A binder for this site on a cyanobacterial transcription regulator with a helix-turn-helix domain faces a mixed chemical problem. Hydrophobic side chains lie among charged ones on several helices, and an extended loop exposes both an aromatic ring and polar backbone. Covering the nonpolar surface releases water, but any polar group covered along with it needs a new partner.

Target sequence: MMNGLTIPSPYYLSLITEFAPRPITNDLELSITQQRINTILDQKNLSQDDRDYINVLGMLVYDYEEKNEQFPKLTDGELLQTLMEDYNLEIRDFLGIFEQEQTILDILDGKRQLNSQETFKLRSLIL

The starting design is an 80-residue minibinder with three helices: GVNLDGLPAKLVVAYLYLLLKFFGIDVEKDGLSDPEAFDALIDSAEKTGDPRIIYIVKTLVDQYKDHRVADYRERYGIDQ

In silico complex, binder last:
């Protein structure tokens, strides 16, 4: 628990000297840092120094990815497909939201998007 | 009501997508990052004044973040 407060080993210092941990500011720096982590993970045996070093680099990767992650893009069809699959919803469960079965099929096929009224009614699955 | 316990990642994403759409937050058009989208969603939920809506939104955002942390830990073999 107190490894960060002890005198670092020559090996740990060599890890830092070869590739100093630094805040990640762009995608190229992210890729290079991930490559460094993966190189160390591919070793046959990992010392505690390796694990501590990877953990520090991993924290920097996590910080960058969290701040720069864009929310996954979904289509309205992908939304409906997910709701039907994971909730065992059938077309009949959408009665009252859509006028016709064909409207649902058109959204699933990407030919049509949800309108505001349909979205309002769909929210009842959650709200 | 919806059961929010142990939702799979894709369902959490679908629910957040639907809620963003319901509140009129266009992540794609505005190029919002996750923090920006979630802040807007939480602000919208709070403006409703409905504790149930606020709870659901905050819980889904937390579950999304938990899935991200779990993915990070598995990818790098980290126990913390």

All structures and binding effects described here are model predictions, and experiments might show something different. Each variant is compared with the reference, the best design up to that point. Edits always refer to the binder, and the residues it contacts belong to the target.

## Variant 1: V2F, Y17F, K21H

Binder Val2, in the opening loop, rests against target Ile126. On helix 1, Tyr17 hydrogen-bonds to target Asp76 and the Leu74 backbone, while Lys21 forms a salt bridge with Asp76. With all three replaced, computed binding goes down sharply, and the start remains the reference. Phe2 still meets Ile126, but Phe17 loses both hydrogen bonds and His21 offers Asp76 only a hydrogen bond. Weakened polar pairing is the likely cause.

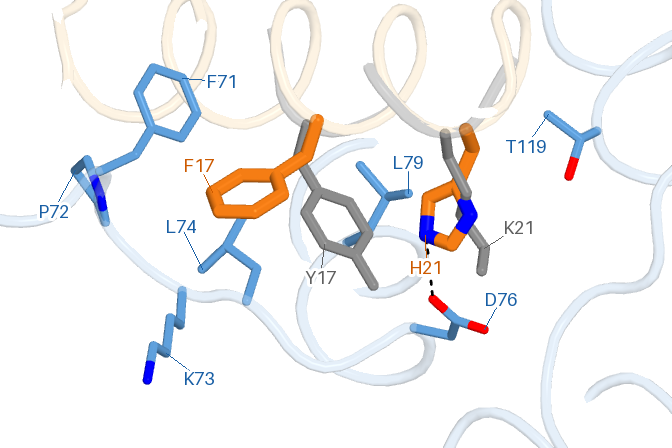
Y17F and K21H near target Leu74, Asp76 and Thr119, with old side chains in gray, new ones in orange and target residues in blue. These views use one predicted model apiece and draw its polar contacts as dashes; the description keeps to bonds found in a majority of the models.

## Variant 2: F22E, D34Y

Binder Phe22, on helix 1, lies against target Phe120, Arg123 and Leu127; Asp34, on helix 2, contacts Glu69 through Phe71. The variant outperforms the reference in silico, and both edits are kept. Glu22 forms a salt bridge with Arg123, while Tyr34 retains a backbone hydrogen bond to Glu69 and covers Glu66 and Phe71. Placing an acid beside arginine and removing one near glutamates may both help.

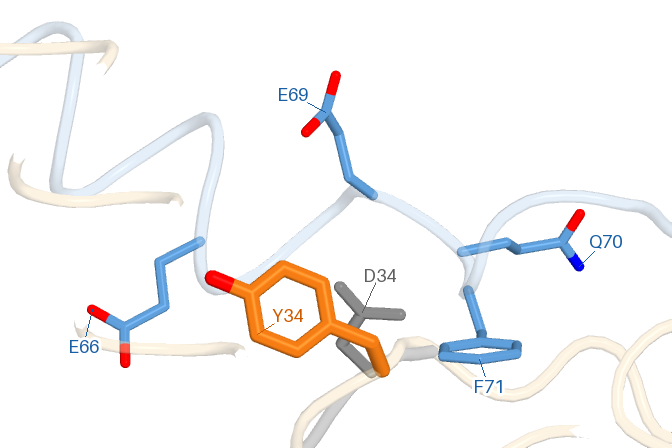
D34Y beside target Glu66, Glu69, Gln70 and Phe71.

## Variant 3: L20F, R75H

Binder Leu20, on helix 1, touches target Phe71, and Arg75, on helix 3, pairs with Glu65. Computed binding holds level, so neither edit is kept. Phe20 still meets Phe71, whereas His75 finds no lasting partner. The salt bridge seems dispensable, unless new backbone hydrogen bonds to target Gln70 compensate.

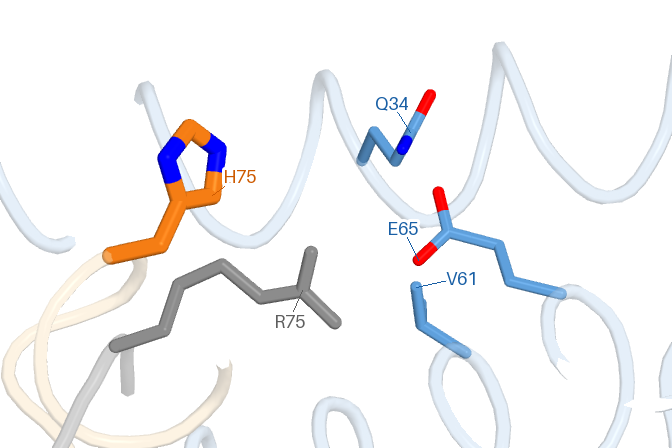
R75H with target Gln34, Val61 and Glu65.

## Variant 4: L11Q, Y72I

Binder Leu11, on helix 1, leans on target Asp86. Tyr72, on helix 3, covers target Gly58 and Tyr62 and hydrogen-bonds to the Met59 backbone. This variant is expected to be a weaker binder and is dropped. Gln11 makes no stable contact, and Ile72 reaches only Tyr62. A branched side chain probably covers the flat surface at a glycine less well than a ring, though either edit could be responsible.

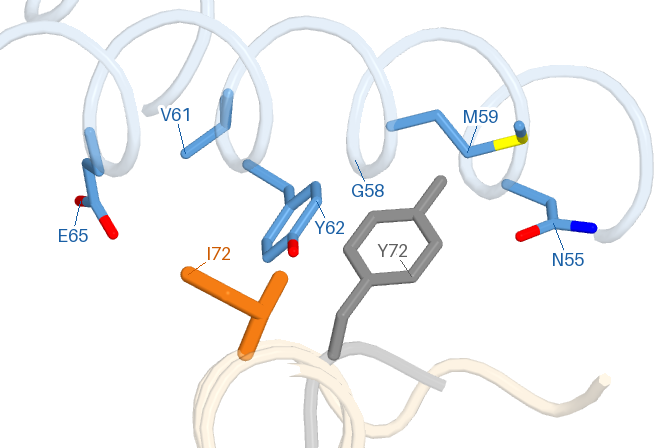
Y72I facing target Gly58, Met59 and Tyr62.

## Variant 5: E28D, R52Y

Binder Glu28, in a loop, pairs with target Lys73. Arg52, on helix 3, hydrogen-bonds to the target's Leu127 backbone, close to the like-charged Arg123. The variant matches the reference in silico and is set aside. Asp28 preserves the salt bridge and Tyr52 the hydrogen bond, which may explain the tie; removing the apparent repulsion brings no visible net benefit.

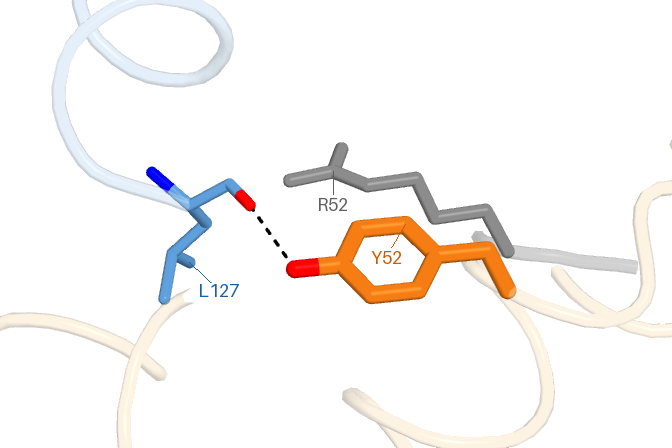
R52Y next to target Leu127.

## Variant 6: E22D, F38I

Binder Glu22 pairs with target Arg123, and Phe38, on helix 2, sits against Phe71. Shrinking both leaves computed binding about the same, and the reference stands. Asp22 keeps the salt bridge and adds contact with Phe120, while Ile38 only grazes Phe71. At position 22, chain length appears to matter little.

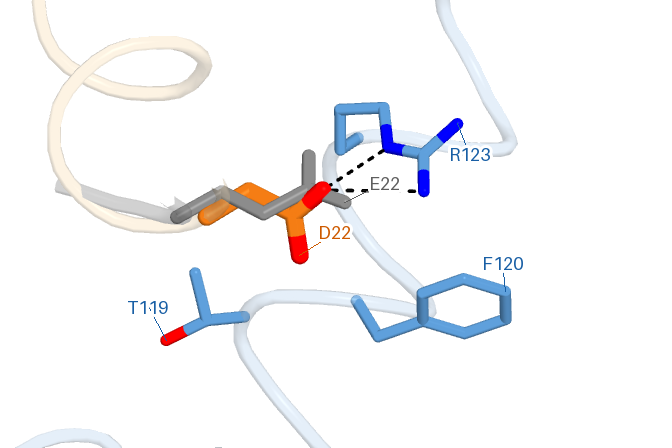
E22D near target Thr119, Phe120 and Arg123.

## Variant 7: V13L, Y17N, F38Y

Binder Val13, on helix 1, touches target Phe71, Pro72 and Leu74; Tyr17 bonds to Asp76 and the Leu74 backbone; Phe38 meets Phe71. Computed binding goes up, and all three edits enter the reference. Leu13 and Tyr38 keep their predecessors' partners, while Asn17 hydrogen-bonds to the backbones of both Pro72 and Leu74. An amide, able to donate and accept, suits exposed backbone, and leucine may fill space better, but the contributions cannot be separated.

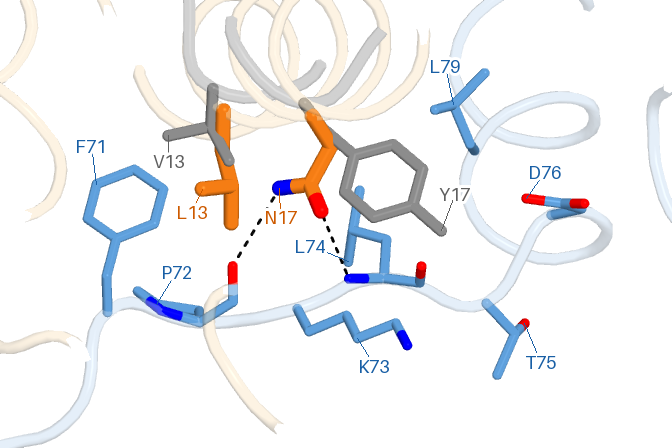
Y17N and V13L along target Phe71, Pro72, Lys73 and Leu74.

## Variant 8: Y15L, V27P, P35N

Binder Tyr15, on helix 1, touches target Leu83, Ile126 and Leu127 and hydrogen-bonds to Tyr87. The binder's loop residue Val27 meets Phe71 and Lys73, and its Pro35, on helix 2, meets Glu66 and Lys67. The result is expected to be a stronger binder and becomes the reference. Leu15 retains Leu83 and Leu127, Pro27 keeps both partners, and Asn35 gains a backbone hydrogen bond with Glu66. Replacing proline frees a backbone NH, which plausibly helps, while the new proline may stiffen the loop.

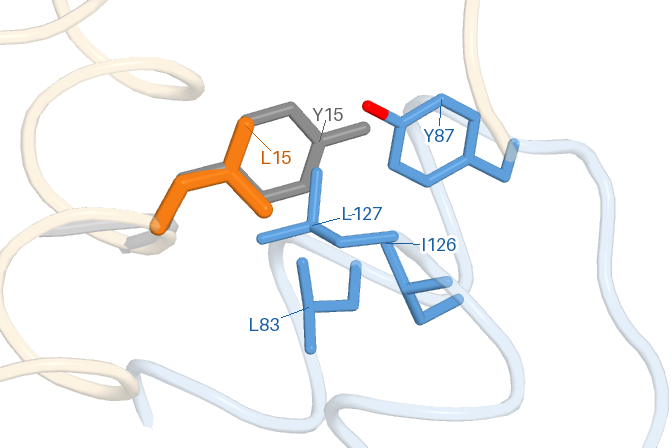
Y15L among target Leu83, Tyr87, Ile126 and Leu127.

## Variant 9: L18I, L20S, Y38I

Binder Leu18, on helix 1, sits against target Leu79, Leu122 and Arg123, while Leu20 and Tyr38 both touch Phe71. The variant underperforms in silico by a wide margin and is discarded. Ile18 trades Leu79 for Leu83, Ile38 still reaches Phe71, and Ser20 loses steady contact. Thinner hydrophobic cover over Phe71 is a likely cost, perhaps compounded by branching at position 18.

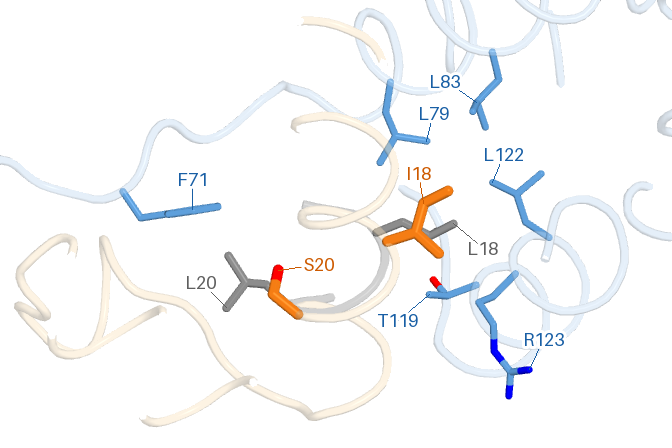
L18I and L20S with target Phe71, Leu79, Leu83 and Leu122.

## Variant 10: E22D, R52E

Binder Glu22 pairs with target Arg123, and binder Arg52 lies near that same charge while bonding to the Leu127 backbone. Computed binding scarcely moves, and the edits are not retained. Asp22 maintains the salt bridge, but Glu52 merely brushes Leu127. Relief of repulsion may offset the lost hydrogen bond, or both may be minor.

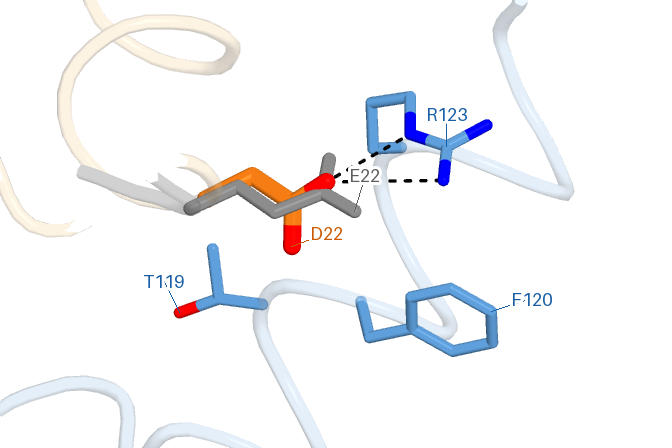
E22D beside target Phe120 and Arg123.

## Variant 11: L13M, Y38I

Binder Leu13 spans target Phe71, Pro72 and Leu74, and Tyr38 adjoins Phe71. A weaker binder is expected from these edits, so the reference stays. Met13 no longer touches Leu74, although Ile38 keeps Phe71. Since isoleucine at 38 is tolerated in variant 6, methionine is the likelier cause, though that earlier edit replaces phenylalanine in a different background.

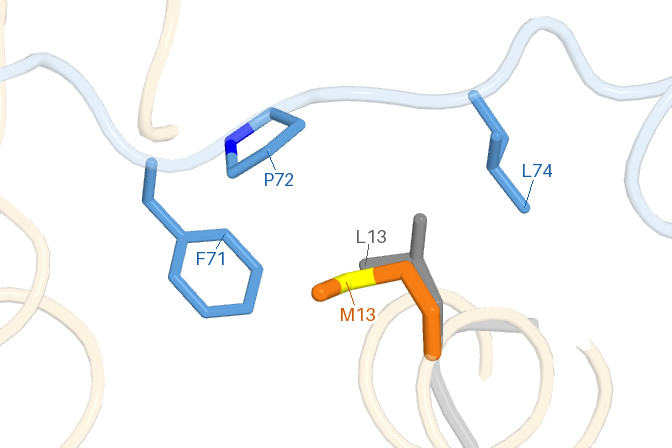
L13M against target Phe71, Pro72 and Leu74.

## Variant 12: Y34H, I78V

Binder Tyr34 lies across target Glu66 and Glu69 through Pro72, and Ile78, in the terminal loop, touches Asn55. In silico the variant ties with the reference, which is retained. His34 preserves most contacts, including the backbone bond to Glu69, and Val78 still meets Asn55. Smaller side chains apparently do much the same work here.

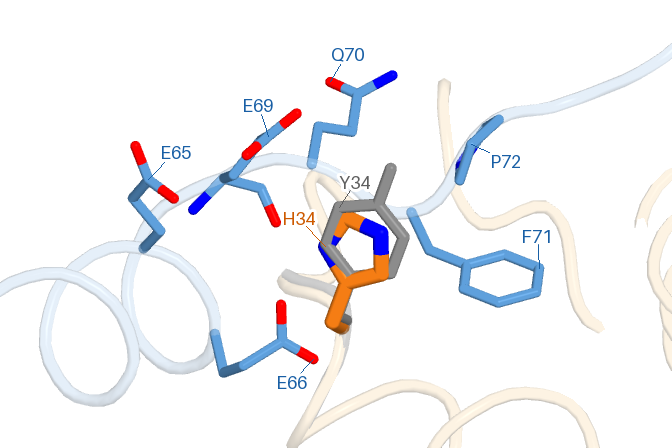
Y34H near target Glu66, Glu69, Phe71 and Pro72.

## Variant 13: L11Y, K21L, E22H

Binder Leu11 touches target Asp86 and Tyr87, while Lys21 and Glu22 form salt bridges with Asp76 and Arg123, respectively. Computed binding goes down, and the edits are dropped. Tyr11 now meets Thr82, Glu85 and Tyr87, Leu21 makes only glancing contacts, and His22 touches Arg123 without an ion pair. Losing both salt bridges is the simplest explanation, consistent with variant 1, which also lacks Lys21.

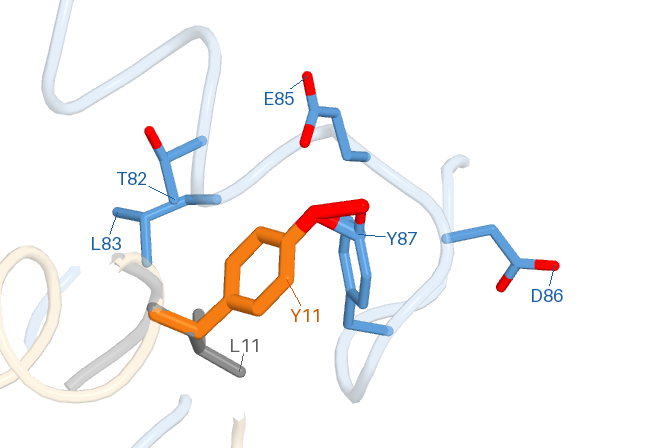
L11Y by target Thr82, Glu85, Asp86 and Tyr87.

## Variant 14: R52Y, Y72F

Binder Arg52 bonds to the target backbone at Leu127; Tyr72 does so at Asn55 and Met59 while covering Gly58 and Tyr62. The variant is expected to bind about equally well and is not adopted. Tyr52 keeps its bond, and Phe72, lacking the hydroxyl, lies on Gly58, Val61 and Tyr62. Read alongside variant 4, this suggests that the ring matters more than its hydrogen bonds.

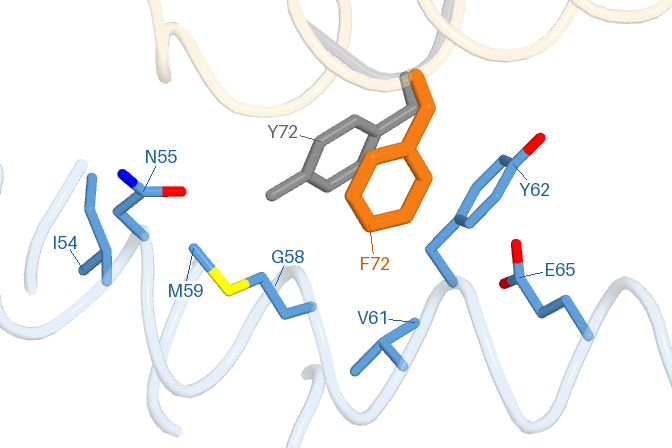
Y72F over target Gly58, Val61 and Tyr62.

## Variant 15: L11R, L13F, L18V

Three binder leucines change: Leu11 beside target Asp86 and Tyr87, Leu13 on Phe71, Pro72 and Leu74, and Leu18 against Leu79, Leu122 and Arg123. The combination underperforms in silico, leaving the reference in place. Arg11 gains a salt bridge with Asp86, but Val18 falls short of Leu122. Phe13 keeps its partners, while binder Asn17 loses its bond to Pro72. Poorer fit at 13 or 18 probably outweighs the added ion pair.

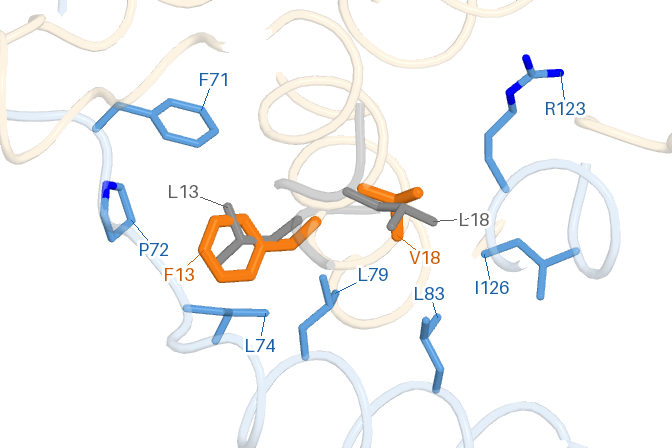
L18V and L13F with target Phe71, Pro72, Leu74, Leu79 and Arg123.

## Variant 16: E22Q, Y34Q, I53E

Binder Glu22 pairs with target Arg123, which Ile53 on helix 3 hardly reaches, and Tyr34 covers Glu66 and the adjoining target loop. There is no clear change in computed binding, so the reference holds. Gln22 hydrogen-bonds to Arg123, Glu53 takes over the salt bridge, and Gln34 bonds to the backbones of Glu66, Glu69 and Gln70. The countercharge can apparently come from either helix.

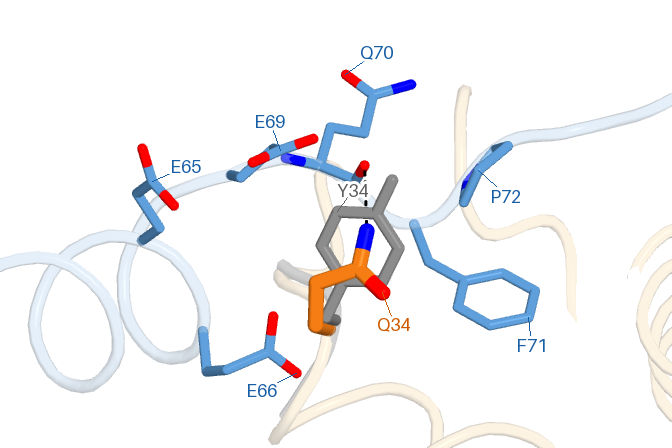
Y34Q alongside target Glu66, Glu69, Gln70 and Phe71.

## Variant 17: L13N, L16A, G77P

Binder Leu13 and Leu16, on helix 1, both touch target Phe71, with Leu13 extending to Pro72 and Leu74. Binder Gly77, in the terminal loop, skims Arg51. The variant is expected to be a weaker binder and is rejected. Asn13 exchanges its packing for a backbone bond to Pro72, Ala16 still touches Phe71, and Pro77 remains peripheral. The new hydrogen bond probably cannot repay the lost nonpolar burial.

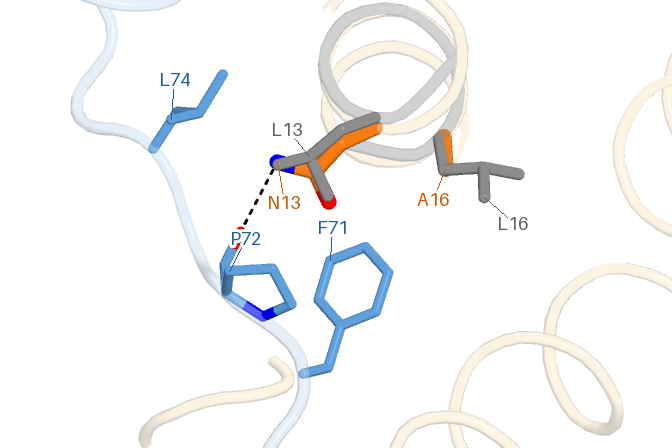
L13N and L16A facing target Phe71, Pro72 and Leu74.

## Variant 18: E22D, N35D

Binder Glu22 pairs with target Arg123, and Asn35 shares a backbone hydrogen bond with Glu66. The variant performs on a par with the reference in silico and is not carried forward. Both interactions survive, although Asp35 brings a like charge close to Glu66. This tolerance fits a contact made mainly through the backbone.

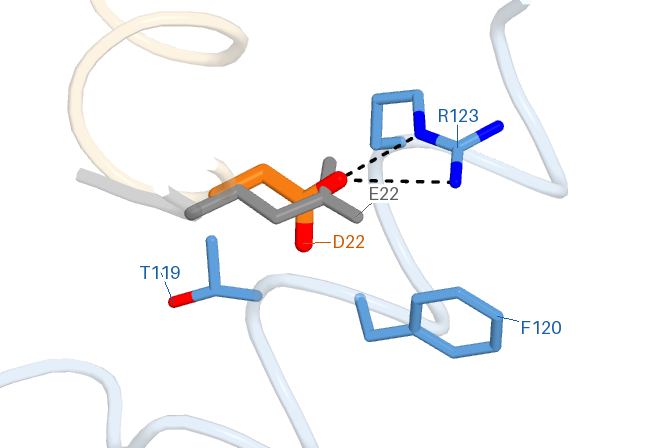
E22D with target Thr119, Phe120 and Arg123.

## Variant 19: L15F, E28W, A37Y

Binder Leu15 touches target Leu83 and Leu127, Glu28 pairs with Lys73, and Ala37, on helix 2, abuts Phe71. Computed binding goes down steeply, and none of the edits is kept. The complex can no longer be modelled reliably, so new contacts cannot explain the result. Crowding by three larger rings is plausible, particularly where alanine sits directly against Phe71.

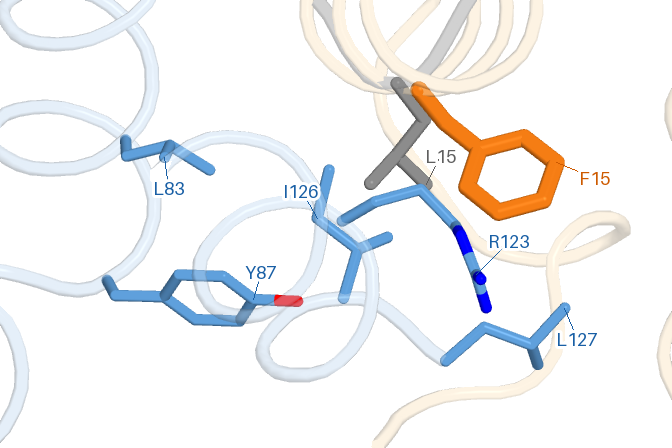
L15F with target Leu83, Tyr87, Ile126 and Leu127.

## What this target wants from a binder

The best design is variant 8, which carries V13L, Y15L, Y17N, F22E, V27P, D34Y, P35N and F38Y and far outperforms the start in silico.

Final sequence: GVNLDGLPAKLVLALLNLLLKEFGIDPEKDGLSYNEAYDALIDSAEKTGDPRIIYIVKTLVDQYKDHRVADYRERYGIDQ

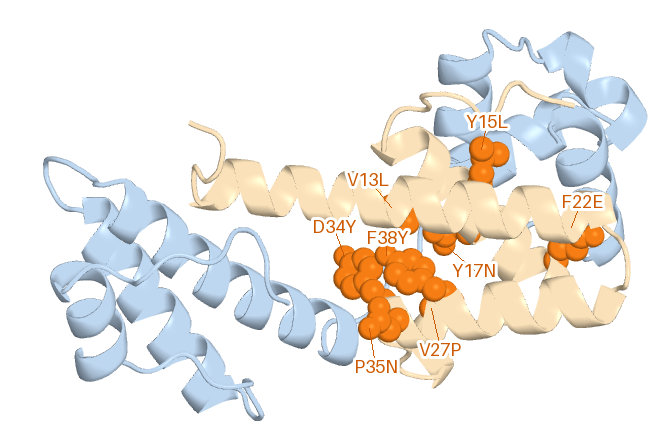
The final complex, with the target in pale blue, the binder in pale orange and side chains that differ from the start as orange spheres.

The predictions favor a close hydrophobic enclosure of target Phe71, built from binder Leu13, Leu16, Leu20, Ala37 and Tyr38. A second patch sets binder Leu15 and Leu18 against target Leu79, Leu83, Leu122 and Leu127, with binder Leu11 at its edge. On helix 3, an aromatic ring at position 72 suits target Gly58 and Tyr62.

Around these patches, the favored polar groups are a short amide at binder position 17 for the target's loop backbone, lysine at 21 for target Asp76, and an acid at 22, or possibly 53, for target Arg123. Positions 34 and 35 bond through their backbones and accept several side chains, and positions 52, 75 and 78 also appear tolerant.

Because the edits come in groups, individual preferences remain inferences. Taken together, the predictions argue against small or polar replacements for the leucines around target Phe71, β-branched residues at 18, loss of the lysine at 21, and adding several bulky rings to the interface at once.